# Mutations in a minibinder against ClpS

The target is Bradyrhizobium ClpS, an adapter protein that delivers substrates to the ATP-dependent Clp protease. The binding site is a mostly helical surface that mixes hydrophobic and charged side chains.

Target sequence: MSHGIAKGADVETESGEAPPYLELVLLNDPYTPAEFVTFVLEQVFRMSRERATAIMFSTHSRRRGSCGIFPRSEALAFRDKIQSLAASRRHPLRCALLPASDAPAQHRPSPN

Starting binder, 92 residues: NINAKEAGNMTLAELREELEKVKEEALDLIEKILYLKMKIARLEAEEEAGEDNEEELEEYRREKEEYSAEFEEYLREFLILLTAIEEKKAAQ

Here is the predicted structure of the unmutated complex.
Amino acid sequence: MSHGIAKGADVETESGEAPPYLELVLLNDPYTPAEFVTFVLEQVFRMSRERATAIMFSTHSRRRGSCGIFPRSEALAFRDKIQSLAASRRHPLRCALLPASDAPAQHRPSPN
Amino acid sequence: NINAKEAGNMTLAELREELEKVKEEALDLIEKILYLKMKIARLEAEEEAGEDNEEELEEYRREKEEYSAEFEEYLREFLILLTAIEEKKAAQ
Repeated sequence: MSHGIAKGADVETESGEAPPYLELVLLNDPYTPAEFVTFVLEQVFRMSRERATAIMFSTHSRRRGSCGIFPRSEALAFRDKIQSLAASRRHPLRCALLPASDAPAQHRPSPN
Repeated sequence: NINAKEAGNMTLAELREELEKVKEEALDLIEKILYLKMKIARLEAEEEAGEDNEEELEEYRREKEEYSAEFEEYLREFLILLTAIEEKKAAQ
């Protein structure tokens, strides 16, 4: 039985319907270097160094840092990229996908 | 500027307090840099439309570079302090 795309800190709706938007959040841990967090944000999301650093600060200070709200398919792809990159560098960095109610103003929903 | 040797001589409480100060300074610079990036982008778009914004663009770009250099110094300091905090926690 394969259900790997929802593993980790992911959430499904009670009806089994996938929420159309997900918030992607990095989770703090004592072993992942802070520089790796900013590298991941710049590499995976193509963020500016400034925004990546601000999110890294939030991850450290508040135990989590929001990367943004994305259409479901994009959020899943970003999570997979983060997990793959962290695994390749042997870092325990984790992320969570949380249900979100609406698309962010700066992000266009993908067509279904 | 705190270096690794100085950080190693600080208590955990001192390190945490300094880390927060350095983070706040870096965040202030981030806001300034992002504001300047927005201004530069707007002026660049106006130049494509025919405006002469060359002198203003050069001034903003120079200011952005200065803030960016300061930001990098605070970021480096943040990472030094963070490493020192983790080392002291591991020694306990």

Binder helices 2 and 3 lie against ClpS Thr53, Ala54, Met56 and Phe57. On the target, this patch is flanked by Arg49 and Glu50 at one end and His60 and Ser61 at the other. All structures are computed, so every effect on binding is a prediction rather than a measurement.

Each design mutates the current lead, initially the starting binder, and is compared with it. Residues belong to the binder unless assigned to ClpS or the target.

## 1. Lys23 to Leu, Leu79 to Tyr

Swapped into the current lead, these mutations greatly impair predicted binding. Leu23 still touches ClpS Phe57 but cannot make lysine's hydrogen bond to ClpS Ser61. Tyr79 keeps target Glu35 and adds target Ala34 and Met56. The lost bond or a poorly accommodated tyrosine hydroxyl may outweigh the extra packing.

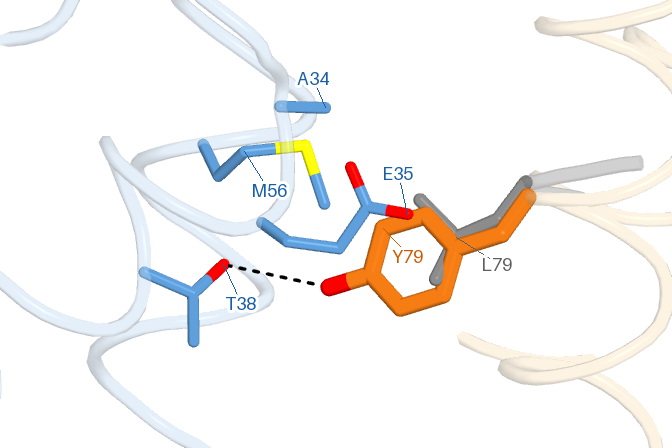
Leu79 to Tyr, with the old side chain gray, the new one orange, and ClpS Ala34, Glu35, Thr38 and Met56 blue. Only one of the repeated predictions is pictured each time, with dashes for its possible hydrogen bonds; the text goes by what most predictions agree on, which may be fewer bonds.

## 2. Ala26 to Met, Leu82 to Ser

Introduced into the binder, this pair severely compromises predicted affinity. In the lead, Ala26 rests against ClpS Phe57 and Leu82 against ClpS His60. The variant has no reliable modeled placement, so crowding by methionine and lost packing at serine remain conjectures.

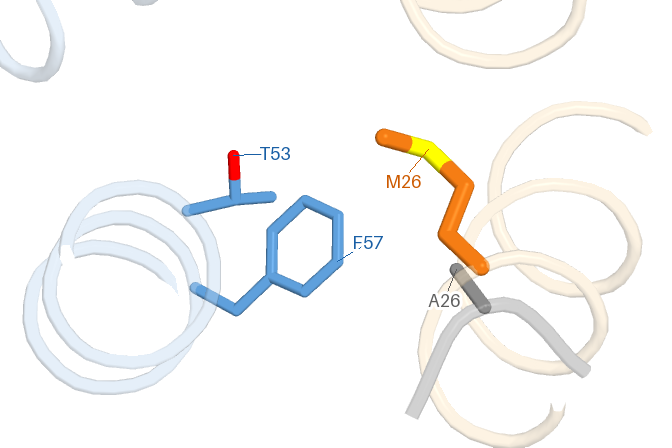
Ala26 to Met, beside ClpS Thr53 and Phe57.

## 3. Leu27 to Lys, Lys37 to Asn

Predicted affinity after these mutations is reduced, and the binder docks differently. Lys27 keeps ClpS Phe57 but loses ClpS Ala54, while position 37 trades a salt bridge with target Glu50 for contact with target Pro30. A charge at position 27 may suit the hydrophobic patch poorly.

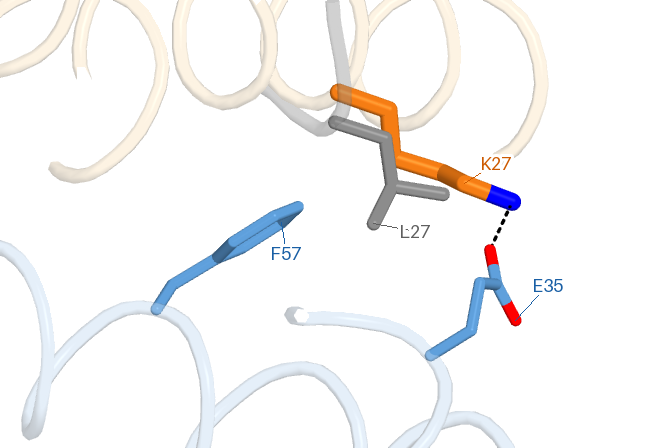
Leu27 to Lys near ClpS Glu35 and Phe57, with the old binder laid onto the new pose.

## 4. Glu72 to Ser, Phe78 to Val, Glu86 to Gln

Were the binder to take on these mutations, the expected result would be weaker binding. Ser72 replaces the salt bridge to ClpS Arg49 with a hydrogen bond, and the smaller Val78 keeps ClpS Phe57 but loses ClpS Met56. Position 86 stays peripheral. Reduced charge pairing and thinner packing could both contribute.

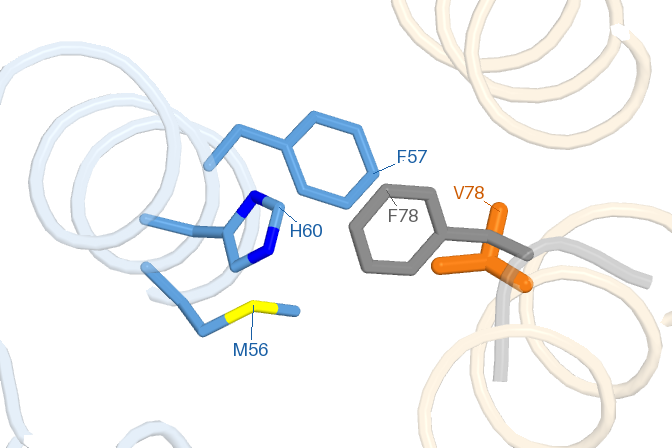
Phe78 to Val, beside ClpS Met56, Phe57 and His60.

## 5. Glu72 to Gln, Leu82 to His

If we introduce this pair, we see much looser predicted binding. Neutral glutamine cannot reproduce the salt bridge to ClpS Arg49, and histidine replaces the leucine lying against ClpS His60. The modeled complex is too uncertain to show what either new residue does.

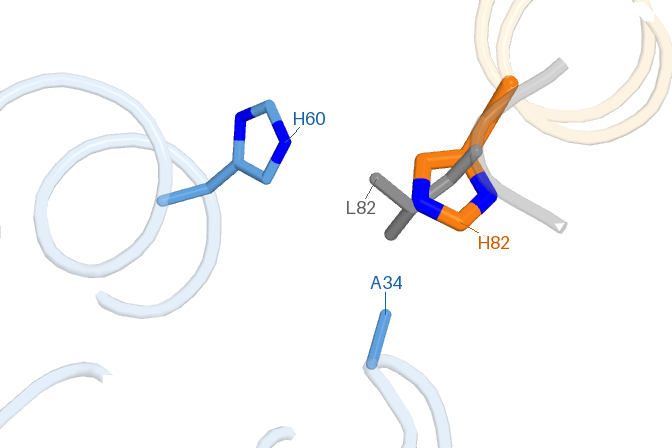
Leu82 to His, beside ClpS Ala34 and His60.

## 6. Leu27 to Pro, Leu82 to Ala, Glu86 to Asn

The computed outcome of these mutations is a strongly destabilized complex. In the lead, Leu27 covers ClpS Ala54 and Phe57, Leu82 meets ClpS His60, and Glu86 grazes ClpS Pro30. No dependable arrangement emerges for the variant. Proline may distort helix 2 as well as remove leucine's packing.

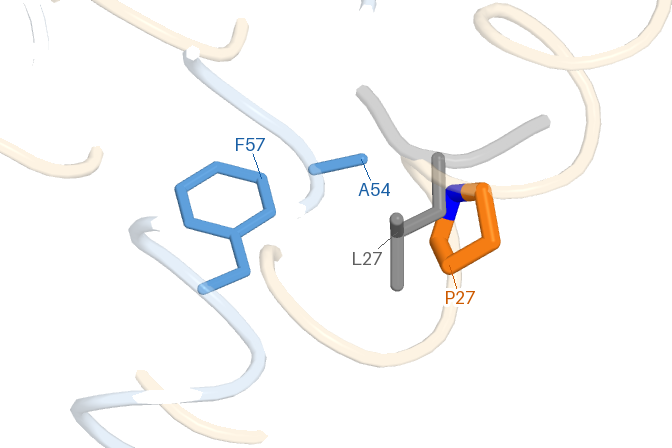
Leu27 to Pro, beside ClpS Ala54 and Phe57.

## 7. Leu27 to Ala, Leu82 to Tyr

Placed in the current lead, these mutations sharply impair predicted binding. The new contacts cannot be assigned with confidence. Alanine may be too short to cover ClpS Ala54 and Phe57 as leucine does, and tyrosine may fit poorly beside ClpS His60.

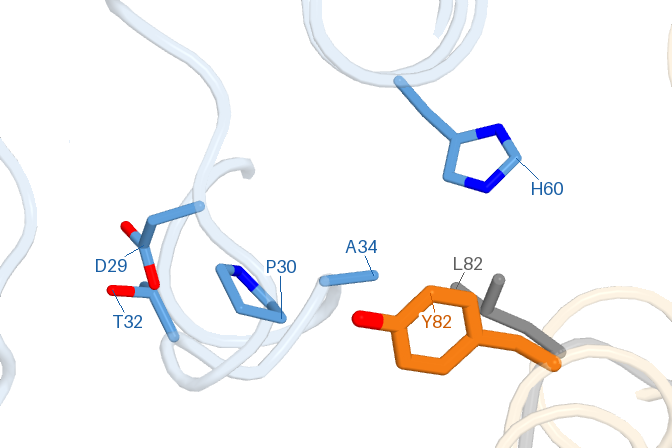
Leu82 to Tyr near ClpS Pro30, Thr32, Ala34 and His60, with the variant laid onto the earlier design's pose.

## 8. Ala26 to Ile, Leu79 to Met

Introduced together, these mutations roughly conserve predicted affinity. Ile26 touches ClpS Phe57 as alanine does, and Met79 adds ClpS Ala34 while keeping ClpS Glu35. Elsewhere, Phe71 gains target Arg49 and Leu27 loses target Ala54, so gains and losses may cancel. The starting binder remains the lead.

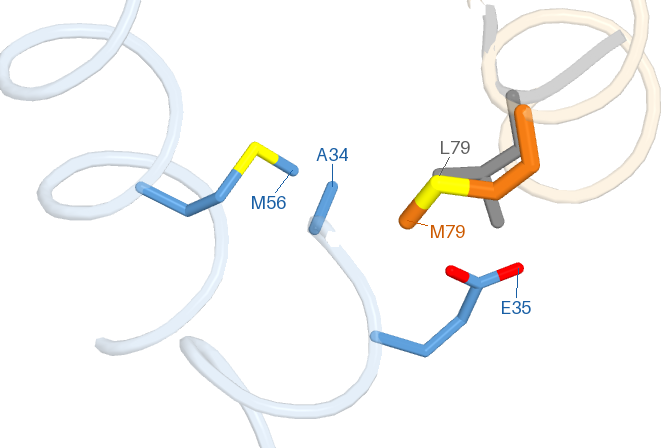
Leu79 to Met, beside ClpS Ala34, Glu35 and Met56.

## 9. Phe78 to Trp, Leu82 to Asp

Predicted affinity after these mutations is improved. The larger ring of Trp78 retains ClpS Met56 and Phe57 and extends to ClpS Ala34 and His60. Asp82 hydrogen-bonds to that histidine, where leucine only packs. Broader aromatic coverage and a polar partner may work together, though their contributions are not separated. Both mutations are carried forward.

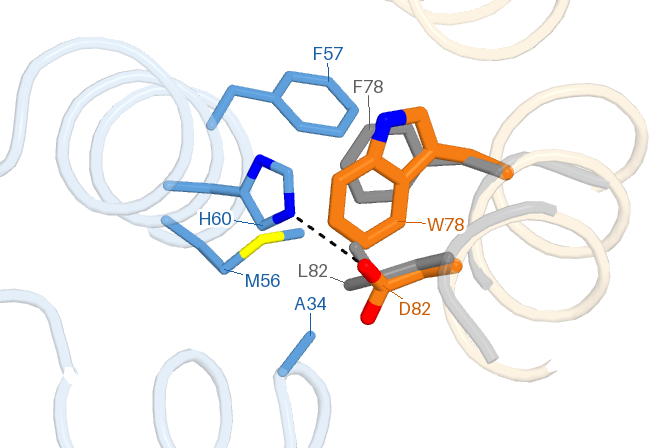
Phe78 to Trp and Leu82 to Asp, beside ClpS Ala34, Met56, Phe57 and His60.

## 10. Lys23 to Gln, Ile33 to Val, Met38 to Asp

Were the binder to adopt this set, the expected result would be better binding. Lys23 in the current lead only touches ClpS Phe57, whereas the Gln23 amide also hydrogen-bonds to ClpS Ser61, a plausible source of the gain. Val33 preserves contact with target Glu50, and position 38 has no persistent partner before or after. This design becomes the lead.

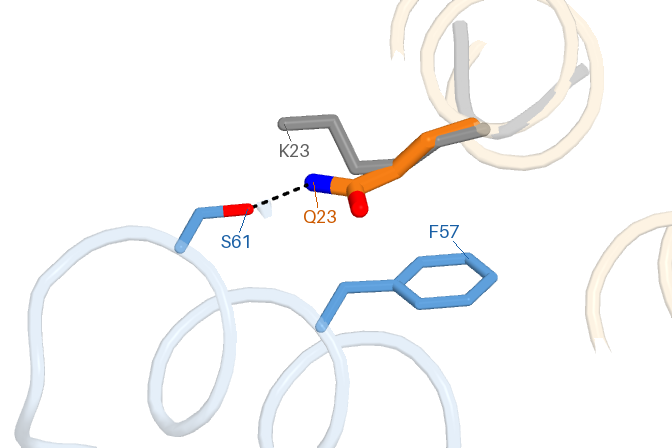
Lys23 to Gln, beside ClpS Phe57 and Ser61.

## 11. Leu34 to Asp, Lys37 to Asn

If we introduce these mutations, predicted binding holds about steady. Position 34 loses its packing against ClpS Glu50 and Arg51, and position 37 its salt bridge to that glutamate. A new hydrogen bond from Ser68 to target Glu50 may compensate. This tolerance points toward Lys27 as the liability in design 3. The lead is unchanged.

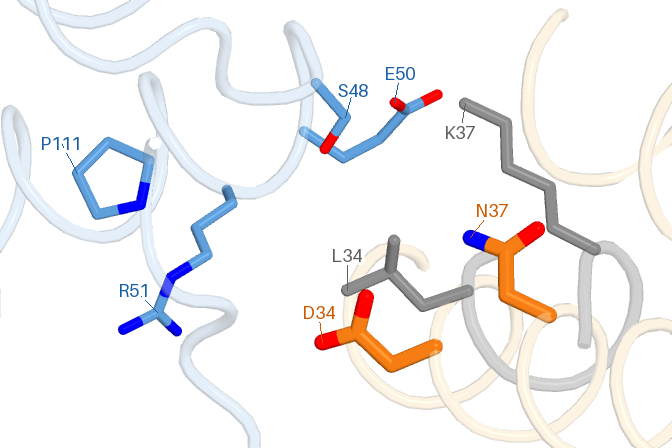
Leu34 to Asp and Lys37 to Asn, beside ClpS Ser48, Glu50, Arg51 and Pro111.

## 12. Ala26 to Thr, Glu86 to Phe

The computed outcome of this pair is a more stable complex. Thr26 keeps alanine's contact with ClpS Phe57, and Phe86 brushes ClpS Pro30 and Tyr31, where glutamate grazes only the proline. Phe71 gains target Arg49 while Leu75 loses target Phe57. These small shifts do not clearly explain the gain. Both mutations join the lead.

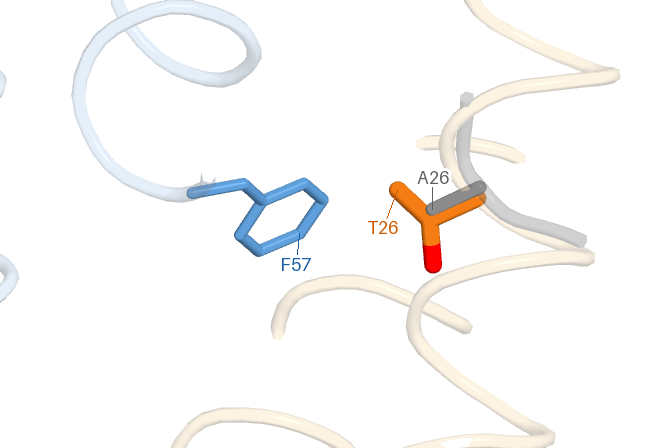
Ala26 to Thr, beside ClpS Phe57.

## 13. Leu27 to Val, Phe71 to Tyr, Phe86 to Trp

Swapped into the current lead, these mutations greatly impair predicted binding. The shorter Val27 loses ClpS Ala54, and Tyr71 gains a hydrogen bond to ClpS Thr53 but leaves ClpS Arg49. Trp86 remains marginal. Lost packing or the cost of burying a hydroxyl may exceed the value of the new bond.

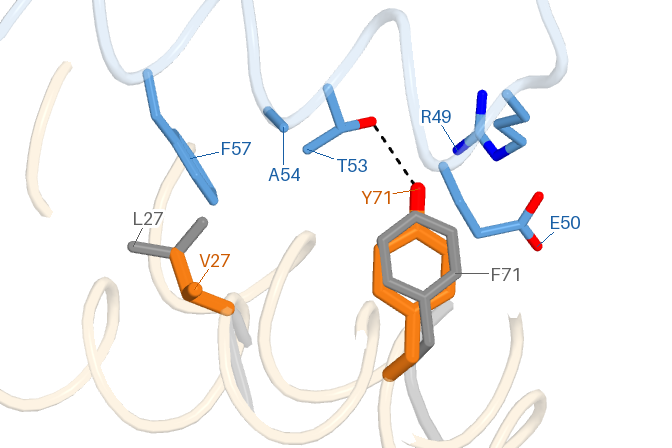
Phe71 to Tyr and Leu27 to Val, beside ClpS Arg49, Glu50, Thr53, Ala54 and Phe57.

## 14. Ser68 to Arg, Leu79 to Phe

Introduced into the binder, this pair leaves predicted affinity about the same. Arg68 turns a glancing contact with ClpS Glu50 into a salt bridge, and Phe79 reaches beyond ClpS Glu35 to ClpS Ala34 and Met56. The added contacts bring no evident benefit, and neither mutation is kept.

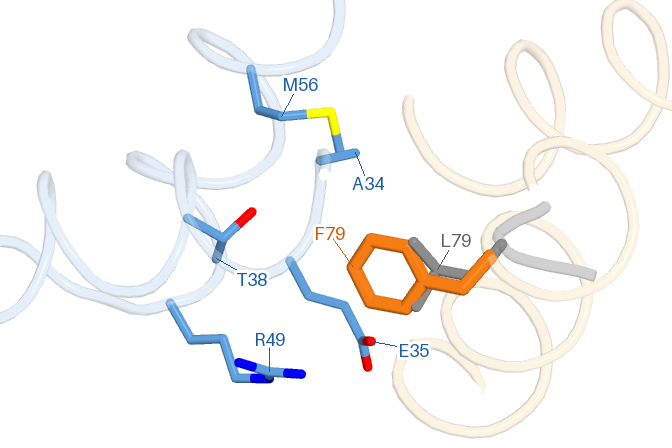
Leu79 to Phe, beside ClpS Ala34, Glu35, Thr38, Arg49 and Met56.

## 15. Ile30 to Leu, Leu34 to Met, Leu79 to Val

Predicted affinity after these mutations is greatly reduced. Leu30 still meets ClpS Glu50, Thr53 and Ala54, and Val79 still meets ClpS Glu35. Met34 loses target Asn112, and Phe71 loses target Arg49 and Glu50. Altered branching at position 30 might disturb nearby packing, but the contacts do not fully explain so large a drop.

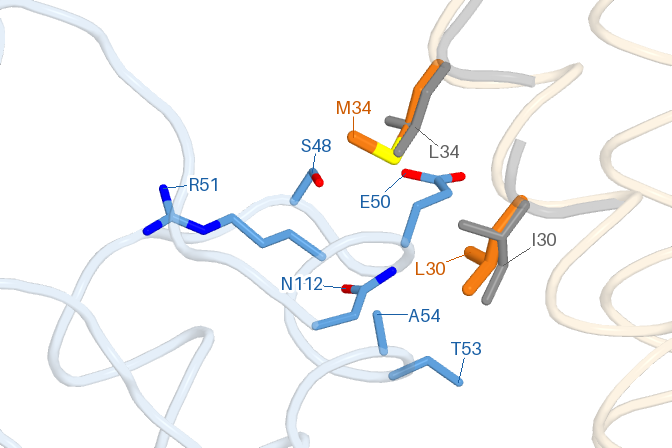
Ile30 to Leu and Leu34 to Met, beside ClpS Glu50, Arg51, Thr53, Ala54 and Asn112.

## 16. Leu19 to Gln, Leu79 to Phe

Were the binder to take on this pair, essentially no change in binding would be expected. Gln19, like leucine, only skims ClpS His60. Phe79 again adds ClpS Ala34 and Met56, suggesting that bulk here is tolerated without reward. The lead stands.

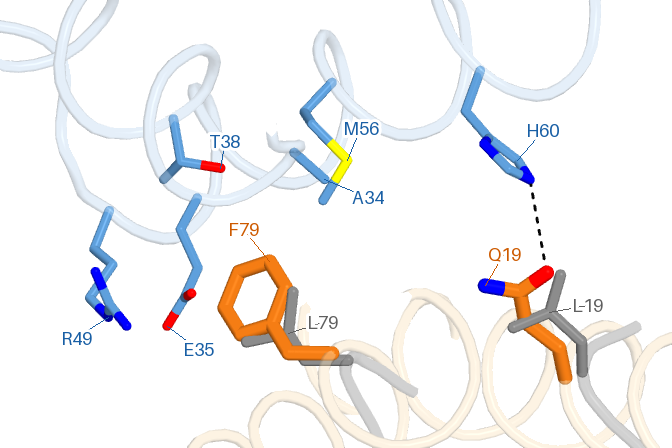
Leu79 to Phe and Leu19 to Gln, with ClpS Ala34, Glu35, Met56 and His60.

## 17. Leu19 to Val, Leu34 to Phe

If we introduce these mutations, we see roughly steady predicted binding. Val19 gives up a faint contact with ClpS His60. Phe34 keeps ClpS Glu50 and exchanges ClpS Asn112 for ClpS Arg51, while Ser68 gains a hydrogen bond to that glutamate. Both mutated positions appear permissive, and the lead is retained.

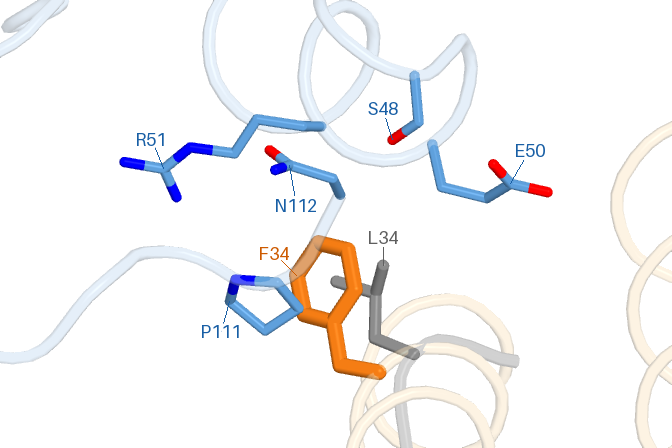
Leu34 to Phe, beside ClpS Ser48, Glu50, Arg51, Pro111 and Asn112.

## What the predictions favor

Design 12 is the best overall, with far better predicted binding than the starting binder. It carries Lys23 to Gln, Ala26 to Thr, Ile33 to Val, Met38 to Asp, Phe78 to Trp, Leu82 to Asp and Glu86 to Phe.

Final sequence: NINAKEAGNMTLAELREELEKVQEETLDLIEKVLYLKDKIARLEAEEEAGEDNEEELEEYRREKEEYSAEFEEYLREWLILDTAIFEKKAAQ

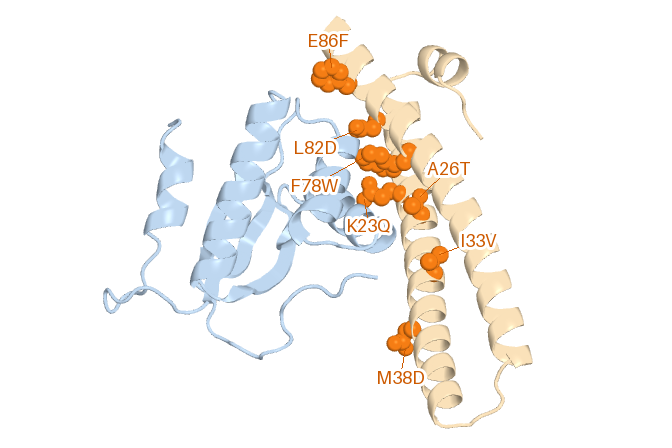
The final complex, with ClpS pale blue, the binder pale orange, and side chains that differ from the start as orange spheres.

Because mutations always arrive in groups, individual preferences are inferences. The predictions favor a hydrophobic center, with Leu27 over ClpS Ala54 and Phe57, Ile30, Phe71 and Leu75 around ClpS Thr53, and a large aromatic, Trp78, spanning ClpS Ala34, Met56, Phe57 and His60. Around it they favor polar partners: Gln23 for target Ser61, Asp82 for target His60 and Glu72 for target Arg49. Threonine or isoleucine fits at position 26, and positions 19, 34, 37, 68 and 79 tolerate some variation.

The predictions disfavor replacing Leu27, since every design that does so loses ground. Serine, alanine, histidine and tyrosine at position 82 appear only in much poorer designs, and valine at 78 only in a poorer one. Even conservative changes at positions 30 and 71 accompany large predicted losses, so the modeled interface favors preserving the shape of these central side chains over adding contacts at the rim.